# A nanobody against the strand face of a Bradyrhizobium protein

A phenylalanine, sitting on a strand just after two serines and a glycine, is the landmark of this site on a PEPxxWA-CTERM sorting domain-containing protein from Bradyrhizobium. The binder was a nanobody of 113 residues. Every structure and every verdict on binding here was computed, and none was measured.

Target sequence: MNKSRLIALALMVLAFAGVTQRADAMVVTYNLSLTPTDGSPYSGSGLLTLDRPVAASGLDTIAAADITGLTFTIDGHTFGLGIPKFTLVTVQFLNGALYDITSSGFSTDNYVSLFTTAVYSYYDMHTGHGSNGVLTATLAATPAVPEPSTWAMLILGFAAVGFMAYRRRNAPAAA

Starting nanobody: EVQLVESGGGVVQPGGSLRLSCVASRIISRLYDMAWYRQTPGNQRDWLATIILGDLTDYADSVKGRFTVSRDNAKNTVYLQMNSLRPEDTALYYCRDFINQYWGQGTLVTVSS

In silico complex, binder last:
């Protein structure tokens, strides 16, 4: 009677636990800042996402396969991977800090370009707006990996369901 | 010393063509983002075309379809191919290096019948 439901529930719990265990993936996110040093009012922001952590010491050149996202927004224009007319050459960290993002692209609007290294140069050919400055990165909070206590609670829940089914089958006759 | 040197300007009939060259000094080890501008007397420089990393290009509406920017990395040179020239294309043409913020001295193009 209830054995099929218990087995199905157990399989769902195990599948859910497996999913939470494979919740995954080093998704390392950096908040990027384009901070003008030329007196311009046009600052920018961006995101760099990696599927692995950056080495804590030494020069770390991030392989293209490890870069899962790169975007910049400045003066209402967006640049980055996945937008036509954007090229990324290299991403490097030194001693855990951003060292270089060499990239260049046009926004989805004509007439607007962004170039980066450890610095940046932004220019809108139509409005004459522009800024030059420094590119920095700050590690963002990553999504928390489910704690071992989450595993324990799932397993305990499965055991509790099994115990209740066992207890009902073996309940003594009324005393 | 860093130099951008434009050449290829001259006098041409309406409907004609010219190819401008911008040669960068070998001291400029990298030509990333380069652009062409033009200037008429009494006016600011007008942007025409940009070429960036990966040889991606973009153009001002006034020249799109008539002008083509290209690059020869072996010669450290950027070109502007100008077709279907009109009298209003008469100007002093400049190249610009966005990374180093250099301008050339310009090359004169005159379109006149």
């Amino acid at each position: 009677m209830n054995k099929s439901r218990l087995i199905a529930l157990a399989l769902m719990v195990l599948a859910f636990a497996g999913v939470t265990q494979r919740a995954d993936a080093m998704v390392v996110t950096y908040n990027l800042s384009l901070t003008p040093t030329d007196g311009s009012p046009y600052s920018g922001s961006g995101l760099l996402t990696l599927d692995r952590p950056v080495a804590a010491s030494g020069l770390d050149t991030i392989a293209a396969a490890d870069i899962t996202g790169l975007t910049f927004t400045i003066d209402g224009h967006t640049f980055g991977l996945g937008i036509p007319k954007f090229t990324l050459v290299t991403v490097q960290f030194l001693n855990g800090a951003l060292y270089d993002i060499t990239s260049s692209g046009f926004s989805t609007d004509n007439y607007v370009s962004l170039f980066t290294t450890a610095v940046y140069s932004y220019y809108d050919m139509h409005t004459g707006h522009g800024s030059n400055g420094v590119l920095t990165a700050t590690l963002a909070a990553t999504p928390a990996v489910p704690e071992p206590s989450t595993w324990a609670m799932l397993i305990l829940g499965f055991a509790a369901v099994g115990f209740m089914a066992y207890r009902r089958r073996n309940a003594p006759a009324a005393a | 010393e860093v130099q951008l040197v434009e050449s290829g300007g001259g006098v041409v009939q309406p409907g004609g063509s010219l190819r401008l060259s911008c040669v960068a000094s070998r001291i400029i080890s990298r030509l990333y983002d380069m652009a062409w501008y033009r200037q008429t007397p009494g006016n600011q420089r007008d942007w025409l075309a940009t070429i960036i990393l990966g040889d991606l290009t973009d153009y001002a509406d006034s020249v799109k379809g008539r002008f083509t920017v290209s690059r020869d990395n072996a010669k450290n040179t950027v070109y502007l191919q100008m077709n279907s020239l009109r009298p209003e294309d008469t100007a002093l043409y400049y190249c610009r290096d966005f990374i180093n913020q250099y301008w050339g001295q310009g090359t004169l193009v005159t379109v006149s019948s």

Numbering runs sequentially along each chain, without an antibody scheme. In the starting model, the nanobody's CDR2 covered that landmark, the target's Phe106, and reached across to Lys85 and Thr87. CDR1 and CDR3 met the target's Phe115, while framework residues lay against its Tyr111 and Met125. Each trial modified the best design so far, the current lead, and was compared with it.

## CDR2 and the Phe106 strand

Trial 1 changed isoleucine 52 to threonine and was computed to be strongly unfavorable. This CDR2 isoleucine had rested on the target's Ser104, Gly105 and Phe106, and the variant could not be placed reliably. A glycine leaves a strand's backbone exposed, and threonine was probably too small and polar to cover it.

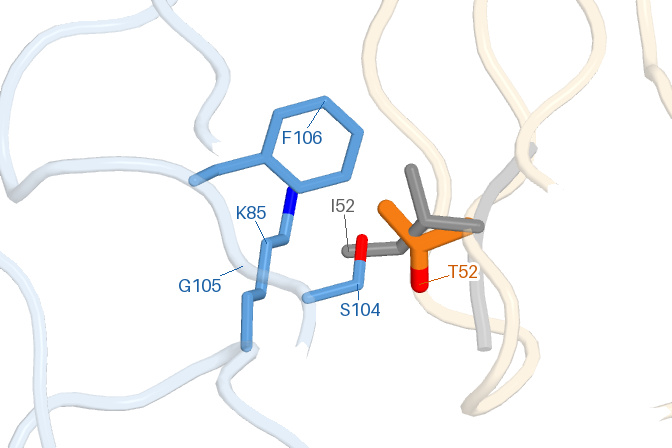
Isoleucine 52 to threonine, overlaid on the earlier pose near Ser104, Gly105 and Phe106, with the old side chain gray, the new one orange and target residues blue. Here and below, any dashes link polar atoms that lie close in one sampled model; the description keeps to bonds found in a majority of the models.

Trial 2 combined threonine 50 to arginine with leucine 53 to methionine, both in CDR2, and the computed result was highly unfavorable. Thr50 had touched the target's Phe106. Leu53 had lain against its Thr87, Val89, Ser103 and Ser104, with a backbone hydrogen bond to Thr87. No trustworthy pose emerged, and either substitution could have been responsible.

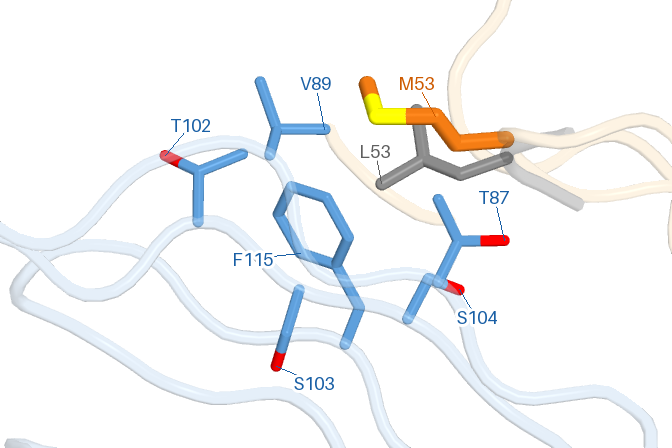
Leucine 53 to methionine, overlaid on the earlier pose near the target's Thr87, Val89 and Ser104.

In trial 3, aspartate 58 to asparagine was computed to be favorable and entered the current lead. The CDR2 aspartate had contacted the target's Phe106 and hydrogen-bonded to the Tyr111 backbone. Asparagine kept Phe106, settled against Asn110, and bonded to both Lys85 and the Asn110 backbone. The nanobody's Asp61 also gained a backbone hydrogen bond with Tyr111. An amide can donate as well as accept hydrogen bonds, which may suit this partly aromatic niche better than a charge.

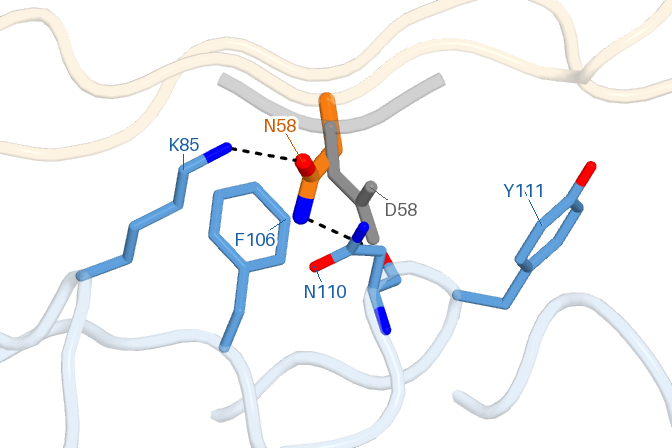
Aspartate 58 to asparagine among the target's Lys85, Phe106, Asn110 and Tyr111.

## Around Phe115 and back along CDR2

Tyrosine 32 to tryptophan and glycine 54 to threonine, made together in trial 4, were computed to be very unfavorable. Tyr32 in CDR1 had leaned on the target's Phe115, and Gly54 in CDR2 had only grazed Thr87. The variant's placement was uncertain. Both substitutions added bulk, and losing glycine also restricts a loop's backbone, but their effects could not be separated.

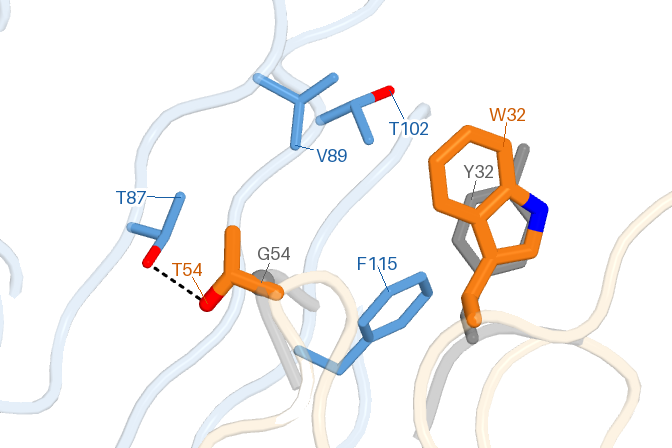
Tyrosine 32 to tryptophan and glycine 54 to threonine, with the target's Thr87, Val89, Thr102 and Phe115.

Trial 5 shortened isoleucine 99 to valine in CDR3, a substitution computed to be favorable and carried forward. Both side chains lay against the target's Phe115, so the contacts did not explain the gain.

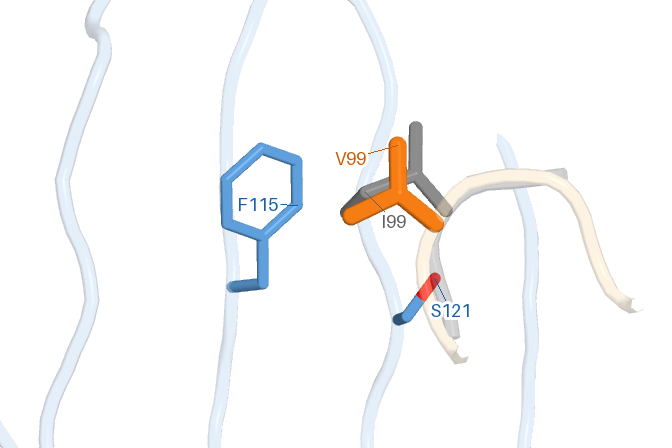
Isoleucine 99 to valine beside the target's Phe115 and Ser121.

For trial 6, isoleucine 52 to valine with asparagine 58 to leucine, the computed outcome was sharply unfavorable. No dependable pose was found. Valine offered less surface to cover the target's Ser104 through Phe106, and leucine could not make asparagine's side-chain hydrogen bonds around Lys85 and Asn110. Either loss might have sufficed.

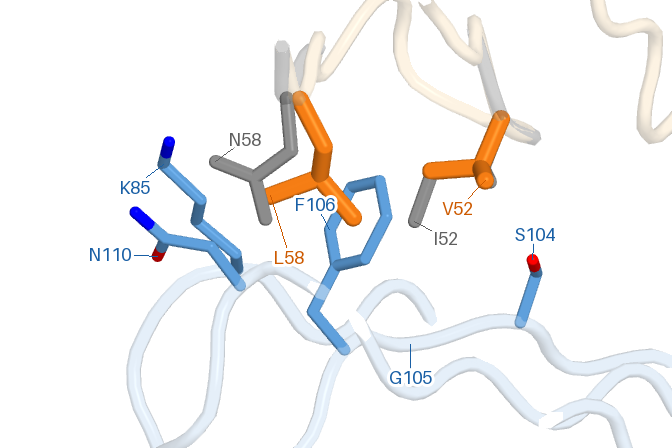
Asparagine 58 to leucine and isoleucine 52 to valine, overlaid on the earlier pose near the target's Lys85, Gly105, Phe106 and Asn110.

Trial 7, tyrosine 59 to phenylalanine, was computed to be neutral and was not kept. With or without its hydroxyl, this CDR2 residue only brushed the target's Tyr111.

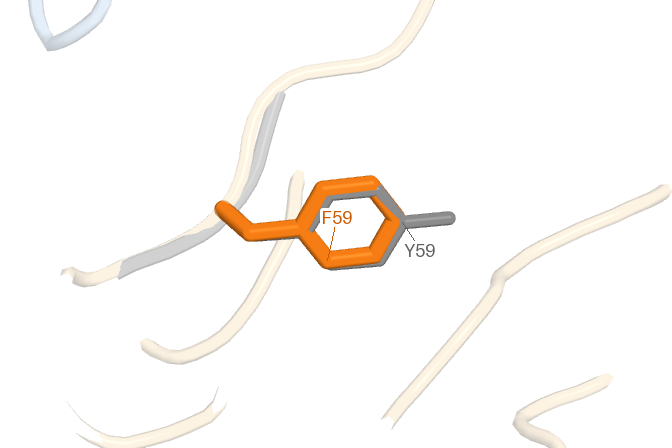
Tyrosine 59 to phenylalanine, with no target residue near enough to be drawn.

Changing isoleucine 52 to leucine in trial 8 was computed to be unfavorable. Leucine still covered the target's Ser104 through Phe106 and also reached Ser113, while the nanobody's Thr50 and Leu56 picked up Met125 and Phe106, respectively. However, the neighboring Leu53 gained Val89 at the cost of Thr87, Ser103 and Phe115. Since the two isomers are equal in size, isoleucine's branching probably mattered in seating the loop.

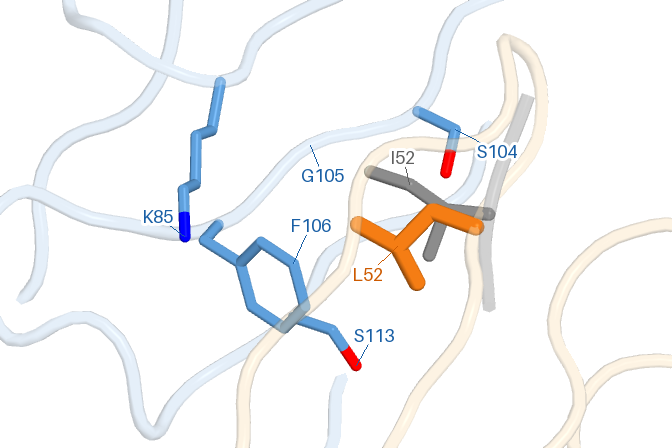
Isoleucine 52 to leucine over the target's Ser104, Gly105, Phe106 and Ser113.

Trial 9 paired tyrosine 32 to proline with phenylalanine 98 to leucine and was computed to make no real difference, so the current lead stood. Proline still touched the target's Phe115. In CDR3, leucine kept Met125 but lost the phenylalanine's contact with Tyr123. Neither aromatic ring appeared essential, although opposing effects could have canceled.

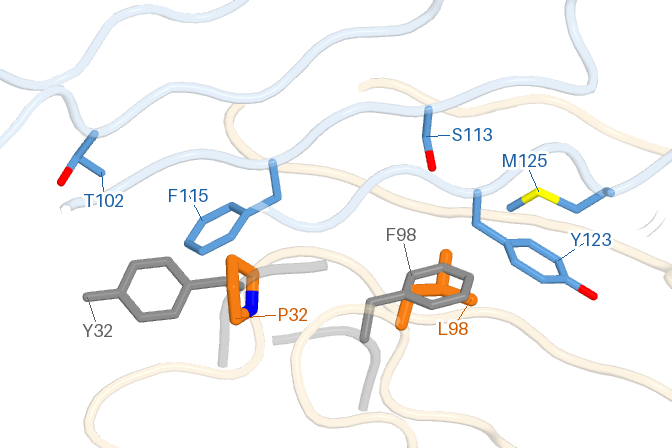
Phenylalanine 98 to leucine and tyrosine 32 to proline, with the target's Phe115, Tyr123 and Met125.

## The contacts at Thr87 and Ser104

In trial 10, leucine 53 to valine was computed to be markedly unfavorable. Valine retained the backbone bond to the target's Thr87 and contact with Thr87 and Ser104. It gained Val89 but no longer reached Ser103 or Phe115. New hydrogen bonds elsewhere, from the nanobody's Asp61 to Tyr111 and its Gln101 to Ser121 and Asn132, did not compensate. Leucine's length and shape seemed better suited to spanning these strands.

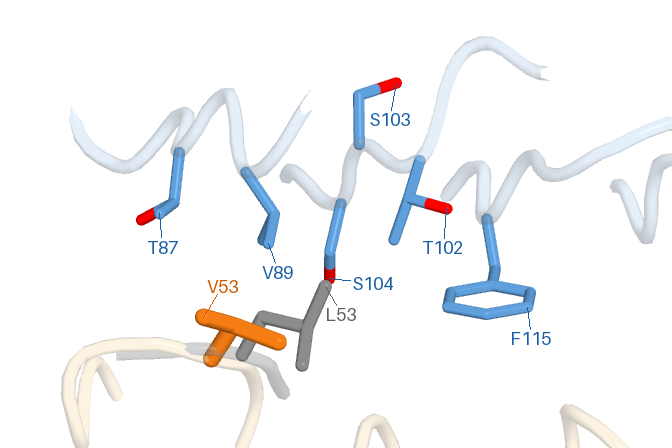
Leucine 53 to valine near the target's Thr87, Val89, Ser103, Ser104 and Phe115.

Trial 11 took aspartate 33 to isoleucine, with a computed effect that was heavily unfavorable. This CDR1 aspartate had hydrogen-bonded to the target's Ser104 while lying against Phe115. The variant could not be positioned with confidence, possibly because isoleucine left the serine hydroxyl without its partner.

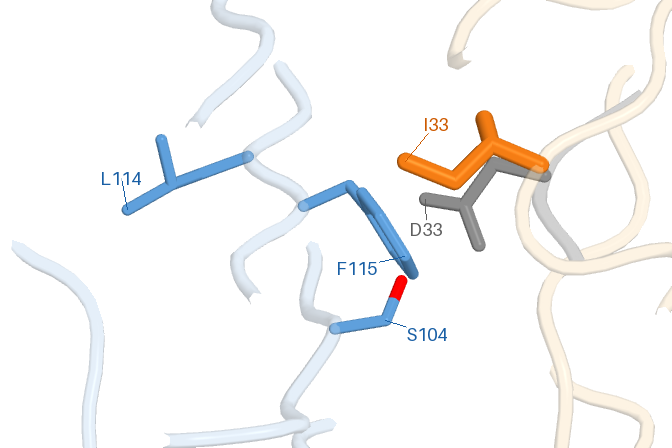
Aspartate 33 to isoleucine, overlaid on the earlier pose near the target's Ser104, Leu114 and Phe115.

Aspartate 33 to arginine, in trial 12, was also computed to be strongly unfavorable, again without a credible pose. Arginine is polar, but it is long, positive and a hydrogen-bond donor. Together, the two variants suggested that the spot beside the target's Ser104 needs a short acceptor.

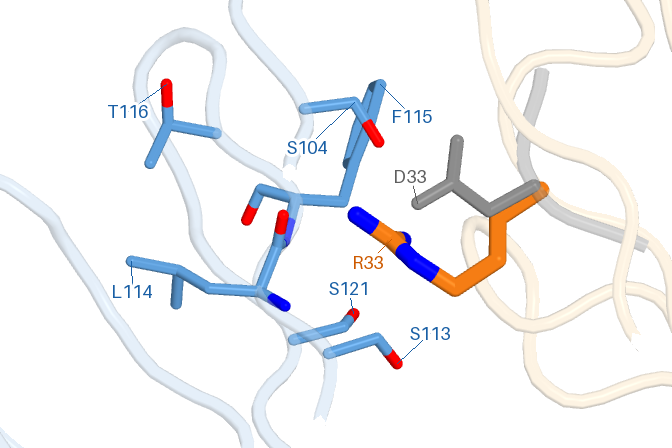
Aspartate 33 to arginine, overlaid on the earlier pose near the target's Ser104, Phe115 and Thr116.

## CDR3 and the flanks of the site

Trial 13 joined asparagine 58 to tyrosine with arginine 96 to valine and was computed to be highly unfavorable. Tyrosine gave up the asparagine's hydrogen bonds and merely skimmed the target's Lys85, while valine in CDR3 lost the arginine's contact with Tyr123. The whole nanobody shifted. Its Arg45, Trp47 and Phe98 found new partners, but Trp47 left Met125, Ile52 left Gly105, and Leu53 lost its backbone bond to Thr87. Which substitution drove the movement was unresolved.

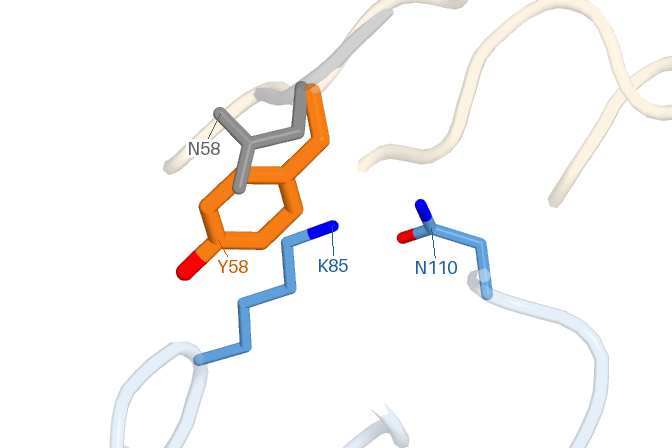
Asparagine 58 to tyrosine near the target's Lys85 and Asn110, with the old binder overlaid on the new pose.

In trial 14, phenylalanine 98 to methionine with glutamine 101 to aspartate was computed to be favorable, and both joined the current lead. Methionine kept the target's Tyr123 and Met125 and added a backbone hydrogen bond with Tyr123. Gln101, also in CDR3, had hardly reached Tyr123 and Asn132, and aspartate made no lasting contact. A flexible methionine may have let the backbone approach, though neither substitution was tested alone.

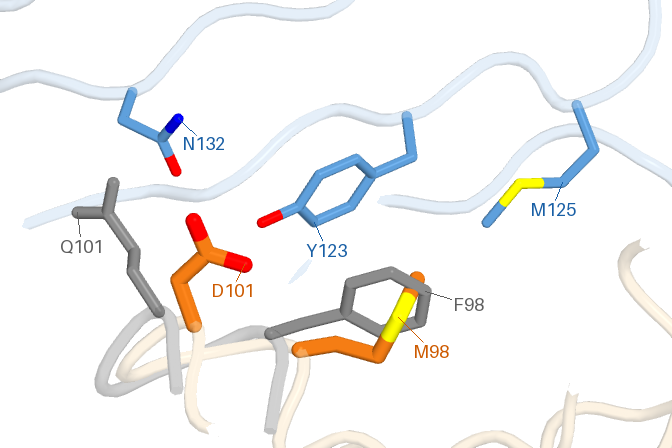
Phenylalanine 98 to methionine and glutamine 101 to aspartate, with the target's Tyr123, Met125 and Asn132.

Trial 15 changed leucine 53 to isoleucine and returned asparagine 58 to aspartate, a pair computed to be unfavorable. Isoleucine held the backbone bond to the target's Thr87 and traded Ser103 for Val89 and Phe115. Aspartate bonded to the Tyr111 backbone again, abandoning Lys85 and Asn110. The nanobody's Leu56 gained Phe106, and its Asp61 a hydrogen bond to Tyr111. Undoing trial 3 could have explained the setback, leaving isoleucine's own effect uncertain.

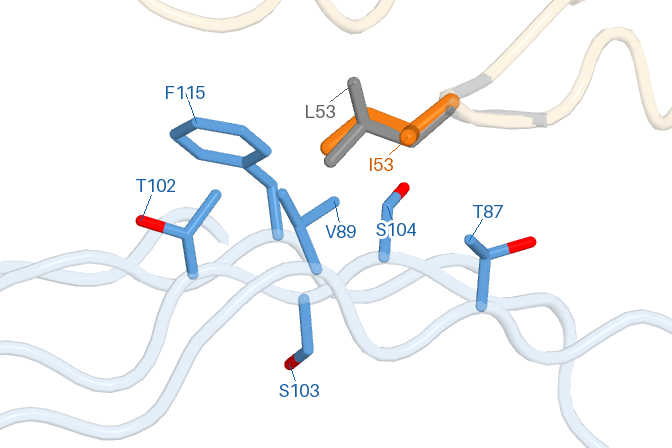
Leucine 53 to isoleucine near the target's Thr87, Val89, Ser104 and Phe115.

Leucine 53 to methionine and valine 99 to tyrosine made up trial 16, which was computed to be very unfavorable. Methionine kept the backbone bond to the target's Thr87 but slid off that residue toward Val89, Thr102 and Phe115. Tyrosine extended beyond Phe115 to Val119 and Ser121, and the nanobody's Met98 lost its bond with Tyr123. Broader contact thus came with a poorer prediction, for which neither substitution could be singled out.

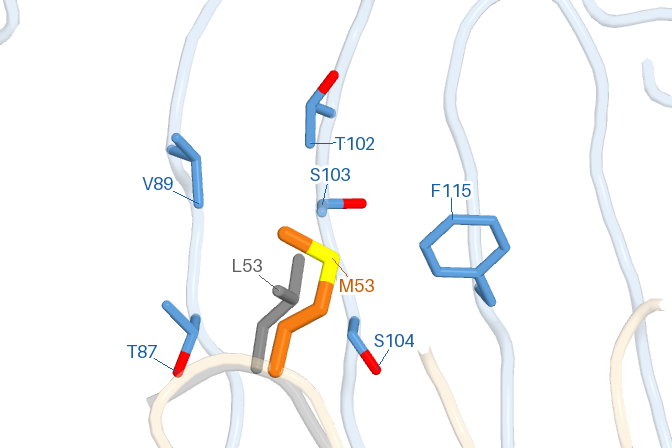
Leucine 53 to methionine near the target's Thr87, Val89, Thr102 and Phe115.

Trial 17, tyrosine 59 to phenylalanine with valine 99 to arginine, was computed to be favorable, and both were kept. Residue 59 remained at the fringe of the target's Tyr111. Arginine preserved valine's contact with Phe115 and added hydrogen bonds to Ser104 and the backbones of Ser103 and Thr116. The nanobody's Ile52 gained Phe115, Leu53 gained Val89 and Ala60 gained Tyr111, whereas Tyr32 lost Phe115, Leu56 lost Phe86 and Met98 lost Met125. Because the substitution at 59 had been neutral in trial 7, arginine was the likely source of the gain, offering a nonpolar stem to the ring and donors to the oxygens beyond.

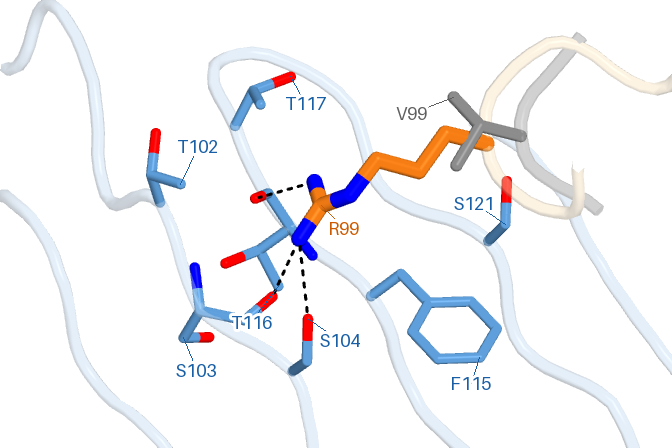
Valine 99 to arginine among the target's Ser103, Ser104, Phe115 and Thr116.

## The space beside Phe106

In trial 18, threonine 50 to tryptophan was computed to be strongly unfavorable. The small threonine had sat against the target's Phe106, and the variant had no reliable placement. There was probably too little room for an indole, a reading consistent with the result for arginine here in trial 2.

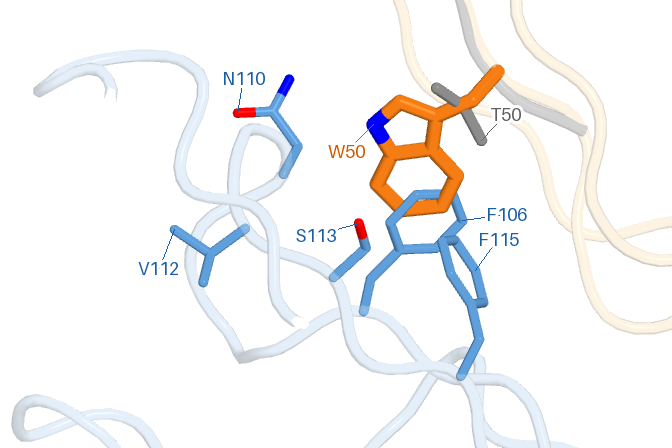
Threonine 50 to tryptophan, overlaid on the earlier pose near the target's Phe106, Val112, Ser113 and Phe115.

## The assembled interface

The best design came from trial 17 and differed from the start by carrying Asn58, Phe59, Met98, Arg99 and Asp101. It was computed to be far more favorable than the starting nanobody, with a confidently modelled interface.

Final nanobody: EVQLVESGGGVVQPGGSLRLSCVASRIISRLYDMAWYRQTPGNQRDWLATIILGDLTNFADSVKGRFTVSRDNAKNTVYLQMNSLRPEDTALYYCRDMRNDYWGQGTLVTVSS

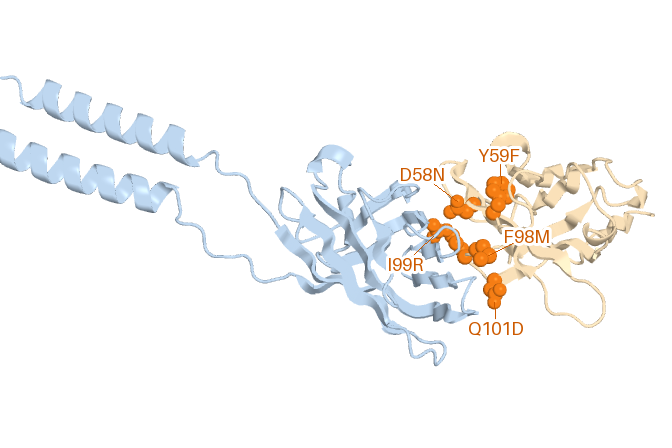
The whole final complex, with the target pale blue, the binder pale orange and the side chains that differ from the start as orange spheres.

The predictions favor a closely fitted CDR2: isoleucine at 52 over the target's Ser104 through Phe106, leucine at 53 beside Thr87, and a small threonine at 50 against Phe106. Around this core they favor well-placed polar groups, namely aspartate at 33 for the target's Ser104, asparagine at 58 for Lys85 and Asn110, and arginine at 99 lying along Phe115 to reach the oxygens beyond. Methionine at 98 suited the target's Tyr123, though its own share of the gain was unproven, and position 59 accepted either aromatic residue tried.

The predictions argue against adding bulk at 50, shrinking or reshaping the side chains at 52 and 53, and putting a hydrophobic or long positive residue at 33. Large hydrophobic residues at 58 also look risky, though they were tested only in pairs.